A tryptophan on a strand of the target, with a methionine and a phenylalanine nearby, marks a site that extends over loops and helices. The target is a chalcone isomerase domain-containing protein from Leucothrix, possibly one domain of it, and the binder is a nanobody. All structures and binding outcomes here are computed, not measured.

Target sequence: MKYVLTLTSLLFLLVSFNASATTNHLKTVGKAEMRWLLFPLYQVELKTADGRYQQNQYPQTLDILYRRNIDKQDLLTATDNQWQRLGIGMAQRQQWITQLGSIWPSIKRGDKLGFNIAADGSNNFSYNGKNIGGVNDAKFGESFLAIWLSPKTSQPGVRQLLIGLTN

Starting nanobody: QVQLQESGGGLVQSGGSLRLSCAASRNIDSFLSVGWYRQAPGNQRELVASITSSGLTIYVDSVKGRFTISRDIAENTVYLQMNSLNPEDTAVYYCKGFLIALGGFLSYWGKGTQVTVSS

Here is the predicted structure of the unmutated complex.
């Protein structure tokens, strides 16, 4: 605390360009925590430019803080299952899962996986703050977020919290 | 890619015992729970017992005191010790691994092992 000036000065030197940083402009729409019995599994947060959710209005960022280890193959399998449930066709799922297999690492407890759709509609994943790539397909970003944000999501309570309808 | 393989089923007389094994192709600690389910002909698949990653066990009332679920993390195997079997325990027994990833639940099932209890 007595080094607050030093930390502030360090942050001010590193953040003196932050007036142009995009993350400083995103506002939380909602947060949710997924639990099973007494076990916290992950926390998820949706952010937008104005803190309101509107379908197909970008930028949108979904940040996931994991509370358990998850192998990459399980992440891919879970994504494919959710897309199948949402009605996405097999050919499209196979194409996207293949690309995700080259992007995603396995998750360790405490890791953060972020997903951003920029204002221009391009998408990108981050892993613990590091850019790890995106999928160059205009349909991918919304389809990935639909896992949580579709009215047909398998987790309607999580959706309501993420889009700011229930606190 | 994840495989669960059950073994230890068979024919046993009423009052007898069997031990089922569920061998996983990966670290069983990666699941939130591993459980046993059973399905008799004409019935829906029902939970029998499960064990969580922290070791919490759950049993359906009809098997409490007779069945014990356990695990060997080093061998990636979950066991179901079934004692005092009766003909109503006759079913195909399935192993299920359960976890959550990326906004949803994920289940892996074994192919099942037949348990037949004769009177």

Numbering is sequential along each chain, and all mutations are the binder's. Each candidate is built on the baseline, the best design so far, and compared with it. The first baseline is the starting nanobody, which has no reliable modelled position on the target.

If you try tryptophan in place of Phe98 and phenylalanine in place of Gly103, both in CDR3, what do you anticipate? A predicted decline in binding. Both add aromatic bulk, but neither baseline nor candidate docks convincingly, so contacts cannot explain the loss.

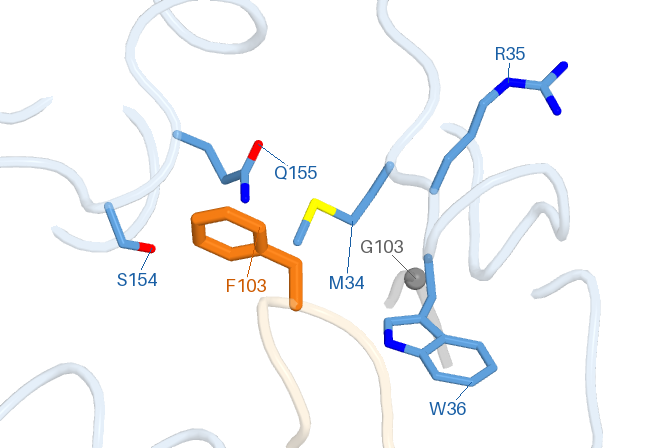
Phenylalanine in place of Gly103 near the target's Met34, Trp36 and Gln155, with the old binder laid onto the new pose, the old residue gray, the new one orange and target residues blue. The close-ups each come from a single predicted structure, whose polar contacts are dashed; only those that persist from model to model count as bonds in the text.

What would you expect from alanine in place of Ser54 in CDR2, with phenylalanine in place of Gly103? Roughly unchanged predicted binding. A pose does emerge: Ala54 touches the target's Phe39, while Phe103 makes a backbone hydrogen bond to its Tyr42 and rests against Ala78, Thr79, Gln82, Ile147 and Trp148. Plausible contacts do not guarantee a gain, and the baseline stays.

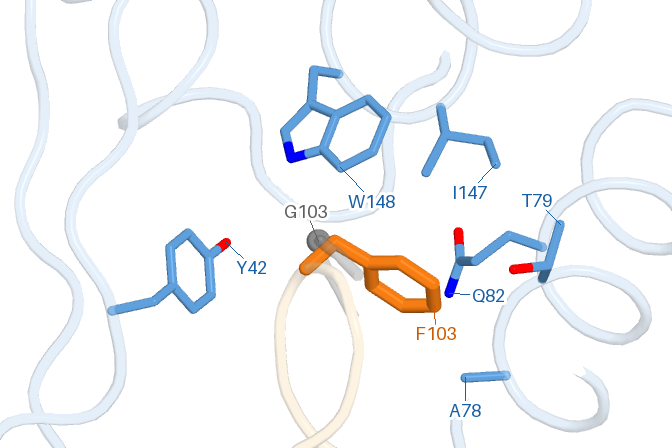
Phenylalanine in place of Gly103 among the target's Tyr42, Gln82, Ile147 and Trp148.

Does tryptophan in place of Leu106, in CDR3, give the target a stronger partner? No, a weaker one is predicted. The broad ring leaves the binder as unsettled as before, with no dependable contacts to show why.

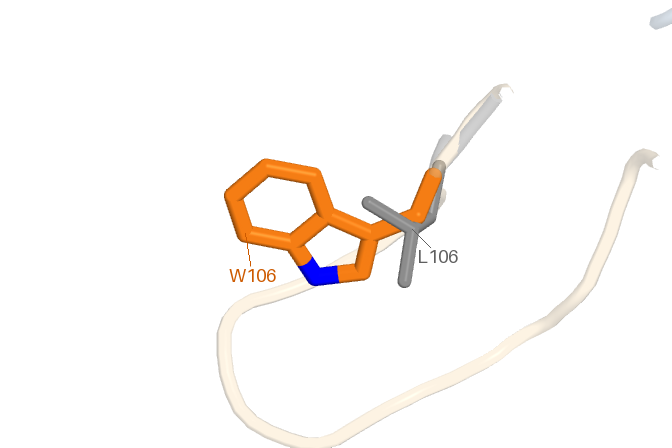
Tryptophan in place of Leu106, with the old binder laid onto the new pose and no target residue close enough to draw.

If you try asparagine in place of Leu106, what follows? A predicted decline, again without a trustworthy pose. Since a larger and a more polar residue both do worse, leucine's moderate size and hydrophobicity may matter.

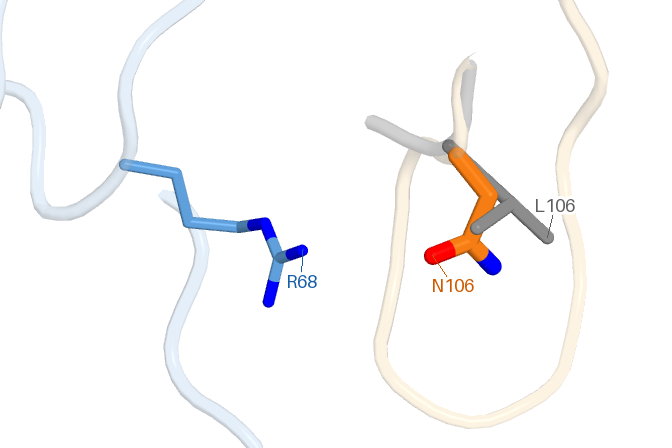
Asparagine in place of Leu106 near the target's Arg68, with the old binder laid onto the new pose.

What would you expect from isoleucine in place of Ser53, in CDR2? Expect much stronger binding, according to the model. The previously unplaced binder now docks, with Ile53 against the target's Phe39. A branched hydrocarbon probably covers that aromatic ring better than serine's small hydroxyl group can. This candidate becomes the baseline.

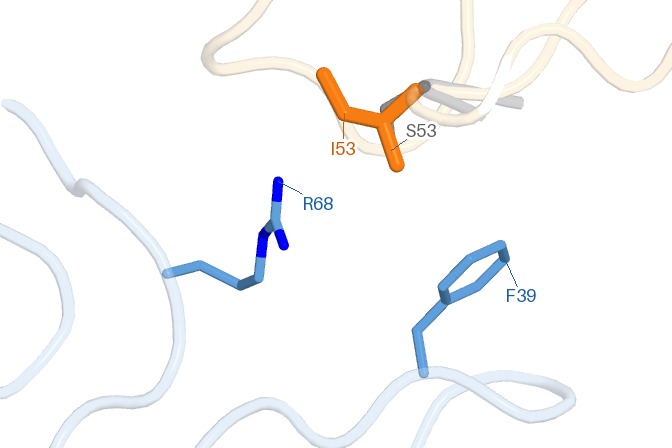
Isoleucine in place of Ser53, with the target's Phe39 and Arg68.

Does serine in place of Tyr108, in CDR3, make a stronger partner? No, a far weaker one is predicted. Tyr108 hydrogen-bonds to Asp74 on a target helix, and with serine the pose becomes uncertain. Serine also has a hydroxyl, but probably cannot reach as far.

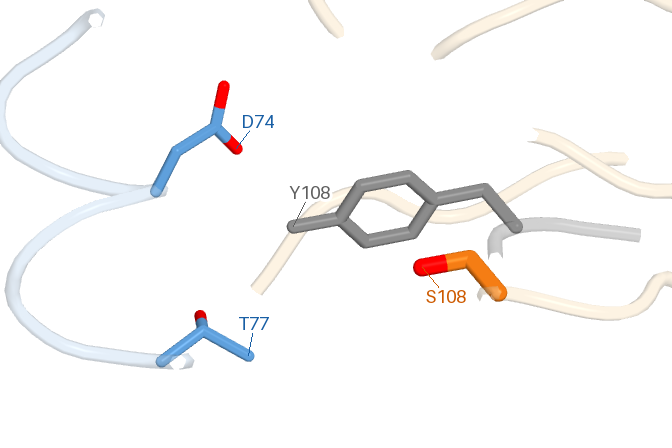
Serine in place of Tyr108, with the target's Asp74 and Thr77.

If you try tyrosine in place of Phe31 in CDR1 and proline in place of Gly103, what do you anticipate? A predicted decline. Position 31 has no lasting target contact either way. Gly103's backbone hydrogen-bonds to the target's Tyr42 and Gln155, whereas proline, which lacks an amide hydrogen, instead leans on Gln82, Ile147 and Trp148.

Other contacts shift too. The binder's Ser33 and Phe105 reach the target's Trp36 as Ile100 leaves it, Ala101 leaves the target's Ile70, and Leu102 exchanges the target's Ala78 for Tyr66. The lost hydrogen bonding may matter, but neither mutation is tested alone.

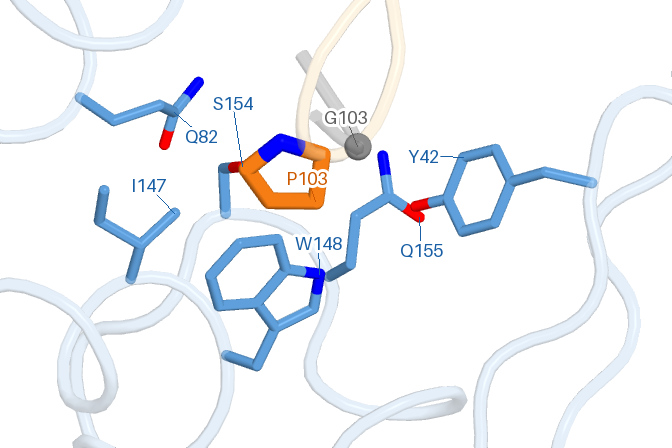
Proline in place of Gly103 among the target's Tyr42, Gln82, Trp148 and Gln155.

What would you expect from aspartate in place of Ser30 in CDR1, with proline in place of Gly103? Much weaker predicted binding. Ser30 has no regular partner to lose, while Gly103 has its backbone links to the target. The candidate no longer docks reliably, so the effects of new charge and a stiffer loop cannot be separated.

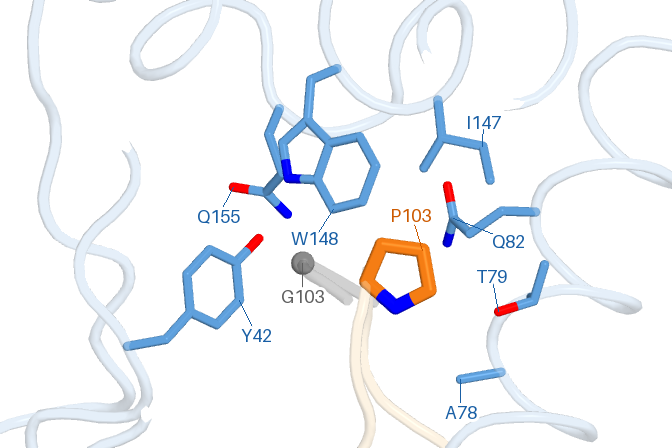
Proline in place of Gly103, with the target's Tyr42, Ala78, Ile147 and Trp148.

Do tyrosine in place of Phe98 and aspartate in place of Gly103 make a stronger partner? No, a far weaker one is predicted. In the baseline, Phe98 lies against the target's Trp36 and Gly103 bonds to its Tyr42 and Gln155. The candidate has no dependable pose. Adding a hydroxyl and a charge near hydrophobic surfaces could be costly, though either mutation might be responsible.

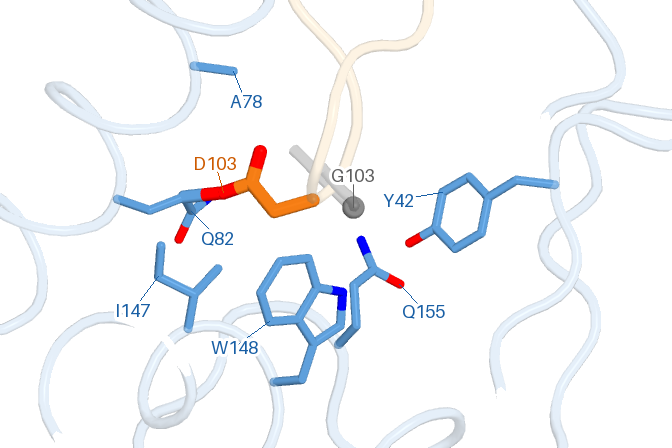
Aspartate in place of Gly103, with the target's Tyr42, Gln82, Ile147 and Trp148.

If you try phenylalanine in place of Ser54 and arginine in place of CDR3's Gly104, what follows? Essentially no predicted change. Phe54 touches the target's Phe39, as serine does. Gly104 only grazes the target's Gln82, while arginine lies along Ala78 and Gln82 but nears the similarly charged Arg85. The binder's Gly103 also loses its bond to Tyr42. Gains and costs may cancel, and the baseline stays.

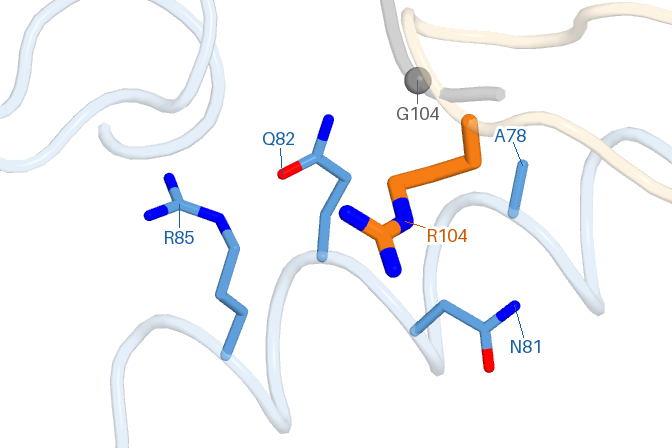
Arginine in place of Gly104 beside the target's Ala78, Gln82 and Arg85.

What would you expect from methionine in place of Tyr108? Much weaker predicted binding. Methionine is long but cannot replace tyrosine's hydrogen bond to the target's Asp74, and the pose becomes unreliable. Together with the serine result, this suggests that the position needs both reach and a hydrogen-bond donor.

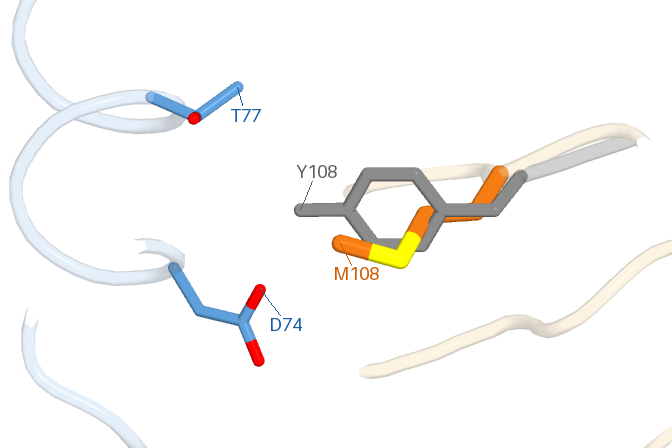
Methionine in place of Tyr108, with the target's Asp74 and Thr77.

Does tryptophan in place of Leu106 make a stronger partner now that the baseline carries Ile53? No, a far weaker one is predicted. Leu106 fits against the target's helical Asp74, Thr77 and Ala78, while the tryptophan candidate finds no settled position. The rigid ring may be too large for that surface.

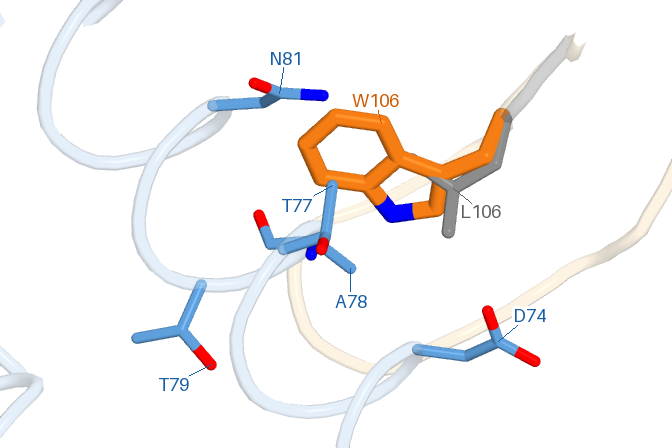
Tryptophan in place of Leu106, laid onto the earlier design's pose beside the target's Asp74, Thr77 and Ala78.

If you try valine in place of Phe105 and threonine in place of Leu106, both in CDR3, what do you anticipate? A steep predicted decline. Phe105 merely brushes the target's Met34 and Gln155, whereas Leu106 sits against the helix. With both shortened, the docking is uncertain. Losing leucine is a plausible cause, given the other results there, but valine may contribute.

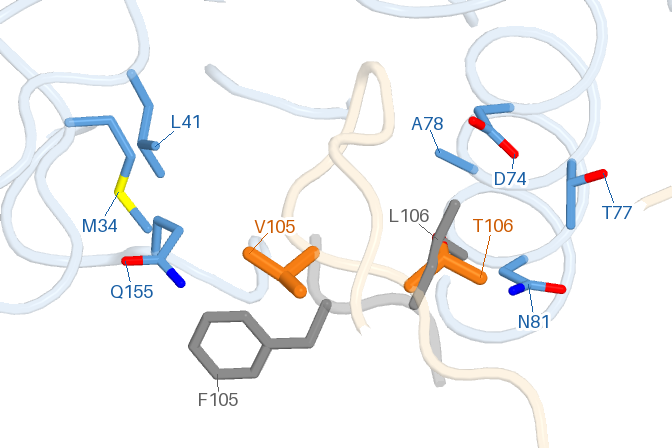
Threonine in place of Leu106 and valine in place of Phe105, laid onto the earlier design's pose near the target's Met34, Asp74, Thr77 and Gln155.

What would you expect from tryptophan in place of Gly103, on its own? Much weaker predicted binding. The baseline's backbone bonds to the target's Tyr42 and Gln155 give way to an uncertain pose. Phenylalanine finds room here in an earlier candidate, so side chains are not excluded, but tryptophan may be too bulky.

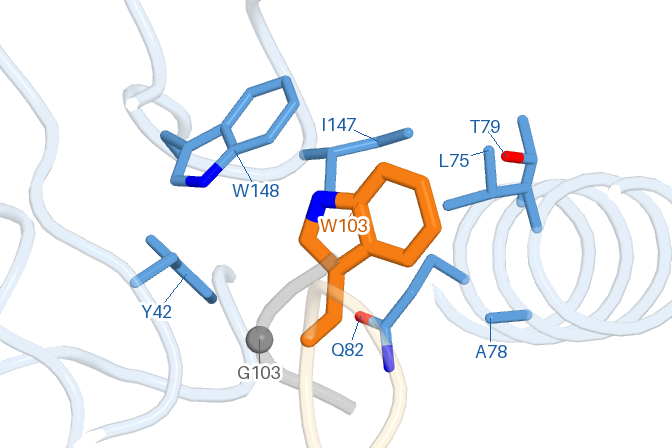
Tryptophan in place of Gly103, with the target's Tyr42, Thr79, Ile147 and Trp148.

Does histidine in place of Leu102, in CDR3, make a stronger partner? No, an equivalent one is predicted. Leucine nestles among the target's Leu75, Ala78, Thr79 and Trp148. Histidine packs against Tyr66, Leu75, Trp104, Phe144 and Trp148 and hydrogen-bonds to Tyr66 and Thr79. Its backbone and that of the binder's Gly103 also bond to the target's Gln82. The new bonds may only repay the cost of burying a polar ring, and the baseline keeps leucine.

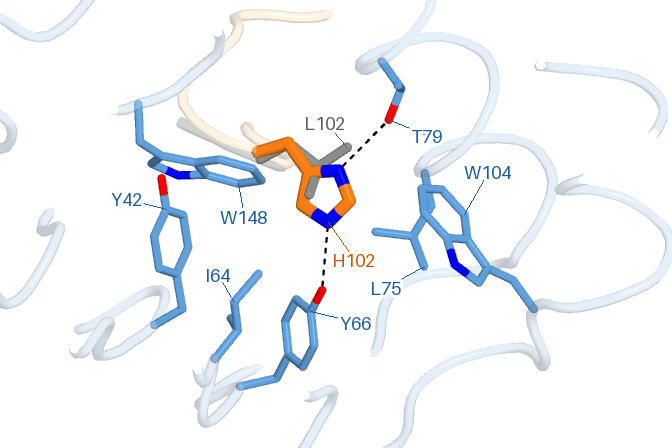
Histidine in place of Leu102 among the target's Tyr66, Leu75, Thr79, Trp104 and Trp148.

If you try aspartate in place of Ser30 and proline in place of CDR3's Ala101, what follows? A large predicted improvement. Ala101 touches only the target's Ile70. Proline keeps that contact, adds Asp74, Leu75 and Ala78, and makes a backbone hydrogen bond to Tyr66. The binder's Leu102 moves from the target's Ala78 and Thr79 toward Ile147, and Gly103 loses its bond to Gln155.

Where Ser30 has no steady contact, aspartate sits near the target's Asp71, a seemingly unfavorable pairing of negative charges. The contacts therefore point to proline, which may both fill space and brace the loop, but no candidate isolates it. Both mutations enter the baseline.

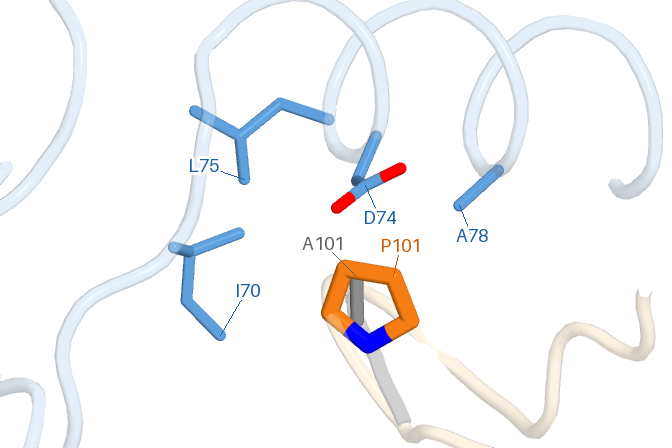
Proline in place of Ala101 against the target's Ile70, Asp74, Leu75 and Ala78.

What would you expect from isoleucine in place of Thr52 in CDR2, with proline in place of Gly103? Roughly unchanged predicted binding. Either residue at 52 rests on the target's Trp36. Pro103 trades glycine's backbone bond to the target's Tyr42 for one to Gln82, and touches Ile147, Trp148 and Gln155.

The binder's Gly104 gains a backbone bond to the target's Ser154. Pro101 and Leu102 leave the target's Leu75, and Leu102 also swaps Trp104 for Ala78 and Thr79. These exchanges seem to balance, so proline at 103 is tolerable in this combination. The baseline stays.

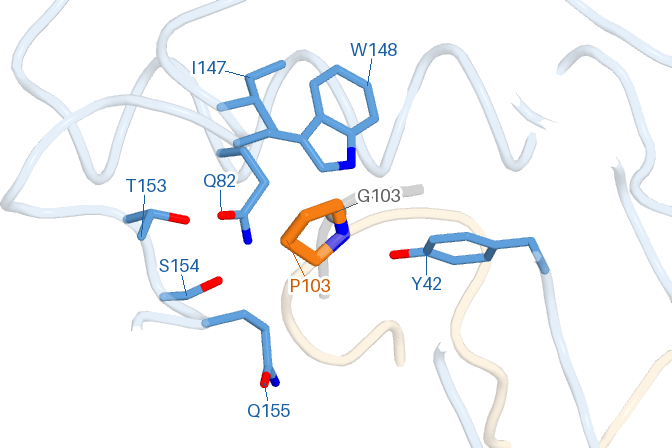
Proline in place of Gly103 among the target's Gln82, Ile147, Trp148 and Gln155.

Does valine in place of Leu102 make a stronger partner? No, a weaker one is predicted. Leucine reaches the target's Leu75, Trp104, Ile147 and Trp148, while valine touches only Ala78 and Trp148, and the binder's Pro101 loses its bond to Tyr66. As histidine holds its own here, valine's problem is probably insufficient reach.

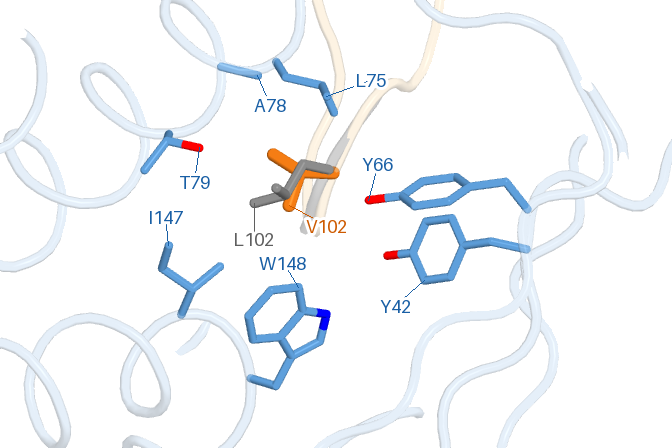
Valine in place of Leu102, with the target's Tyr66, Leu75, Ala78 and Trp148.

The best design overall carries Asp30, Ile53 and Pro101. Its predicted binding is far better than the start's, and its modelled interface is moderately confident.

Final nanobody: QVQLQESGGGLVQSGGSLRLSCAASRNIDDFLSVGWYRQAPGNQRELVASITISGLTIYVDSVKGRFTISRDIAENTVYLQMNSLNPEDTAVYYCKGFLIPLGGFLSYWGKGTQVTVSS

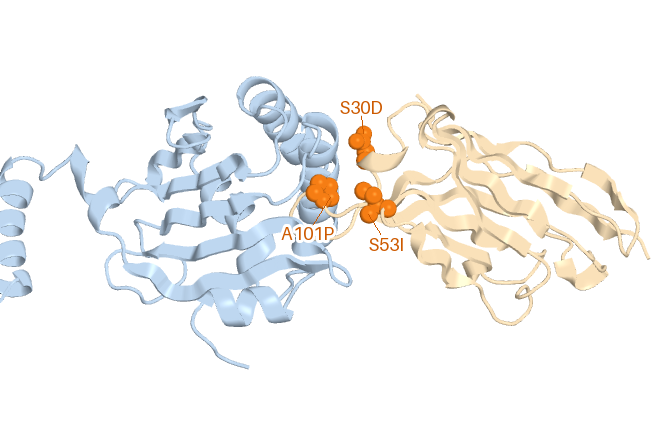
The final complex, with the target pale blue, the binder pale orange and side chains that differ from the start as orange spheres.

The predictions favor a binder that covers the target's aromatic residues with largely hydrophobic side chains. The target's Trp36 is met by the binder's Leu32, Ser33, Thr52, Phe98 and Ile100. Its Phe39 favors isoleucine over serine at binder position 53, while 54 appears more permissive.

Within CDR3, the predictions favor proline at 101, tested only alongside Asp30, and a side chain at 102 long enough to reach the target's Leu75 and Trp104, such as leucine or histidine. Glycine at 103 offers a backbone bond to the target's Tyr42, and no candidate replacing it comes out ahead. Around the target's Asp74, the model favors leucine at 106 for packing and tyrosine at 108 for hydrogen bonding. The binder's Arg26 adds salt bridges to Asp71 and Asp74, though no mutation tests their value.

The predictions argue against tryptophan at 103 or 106, polar replacements for Leu106, shortening Leu102 to valine, and giving up Tyr108.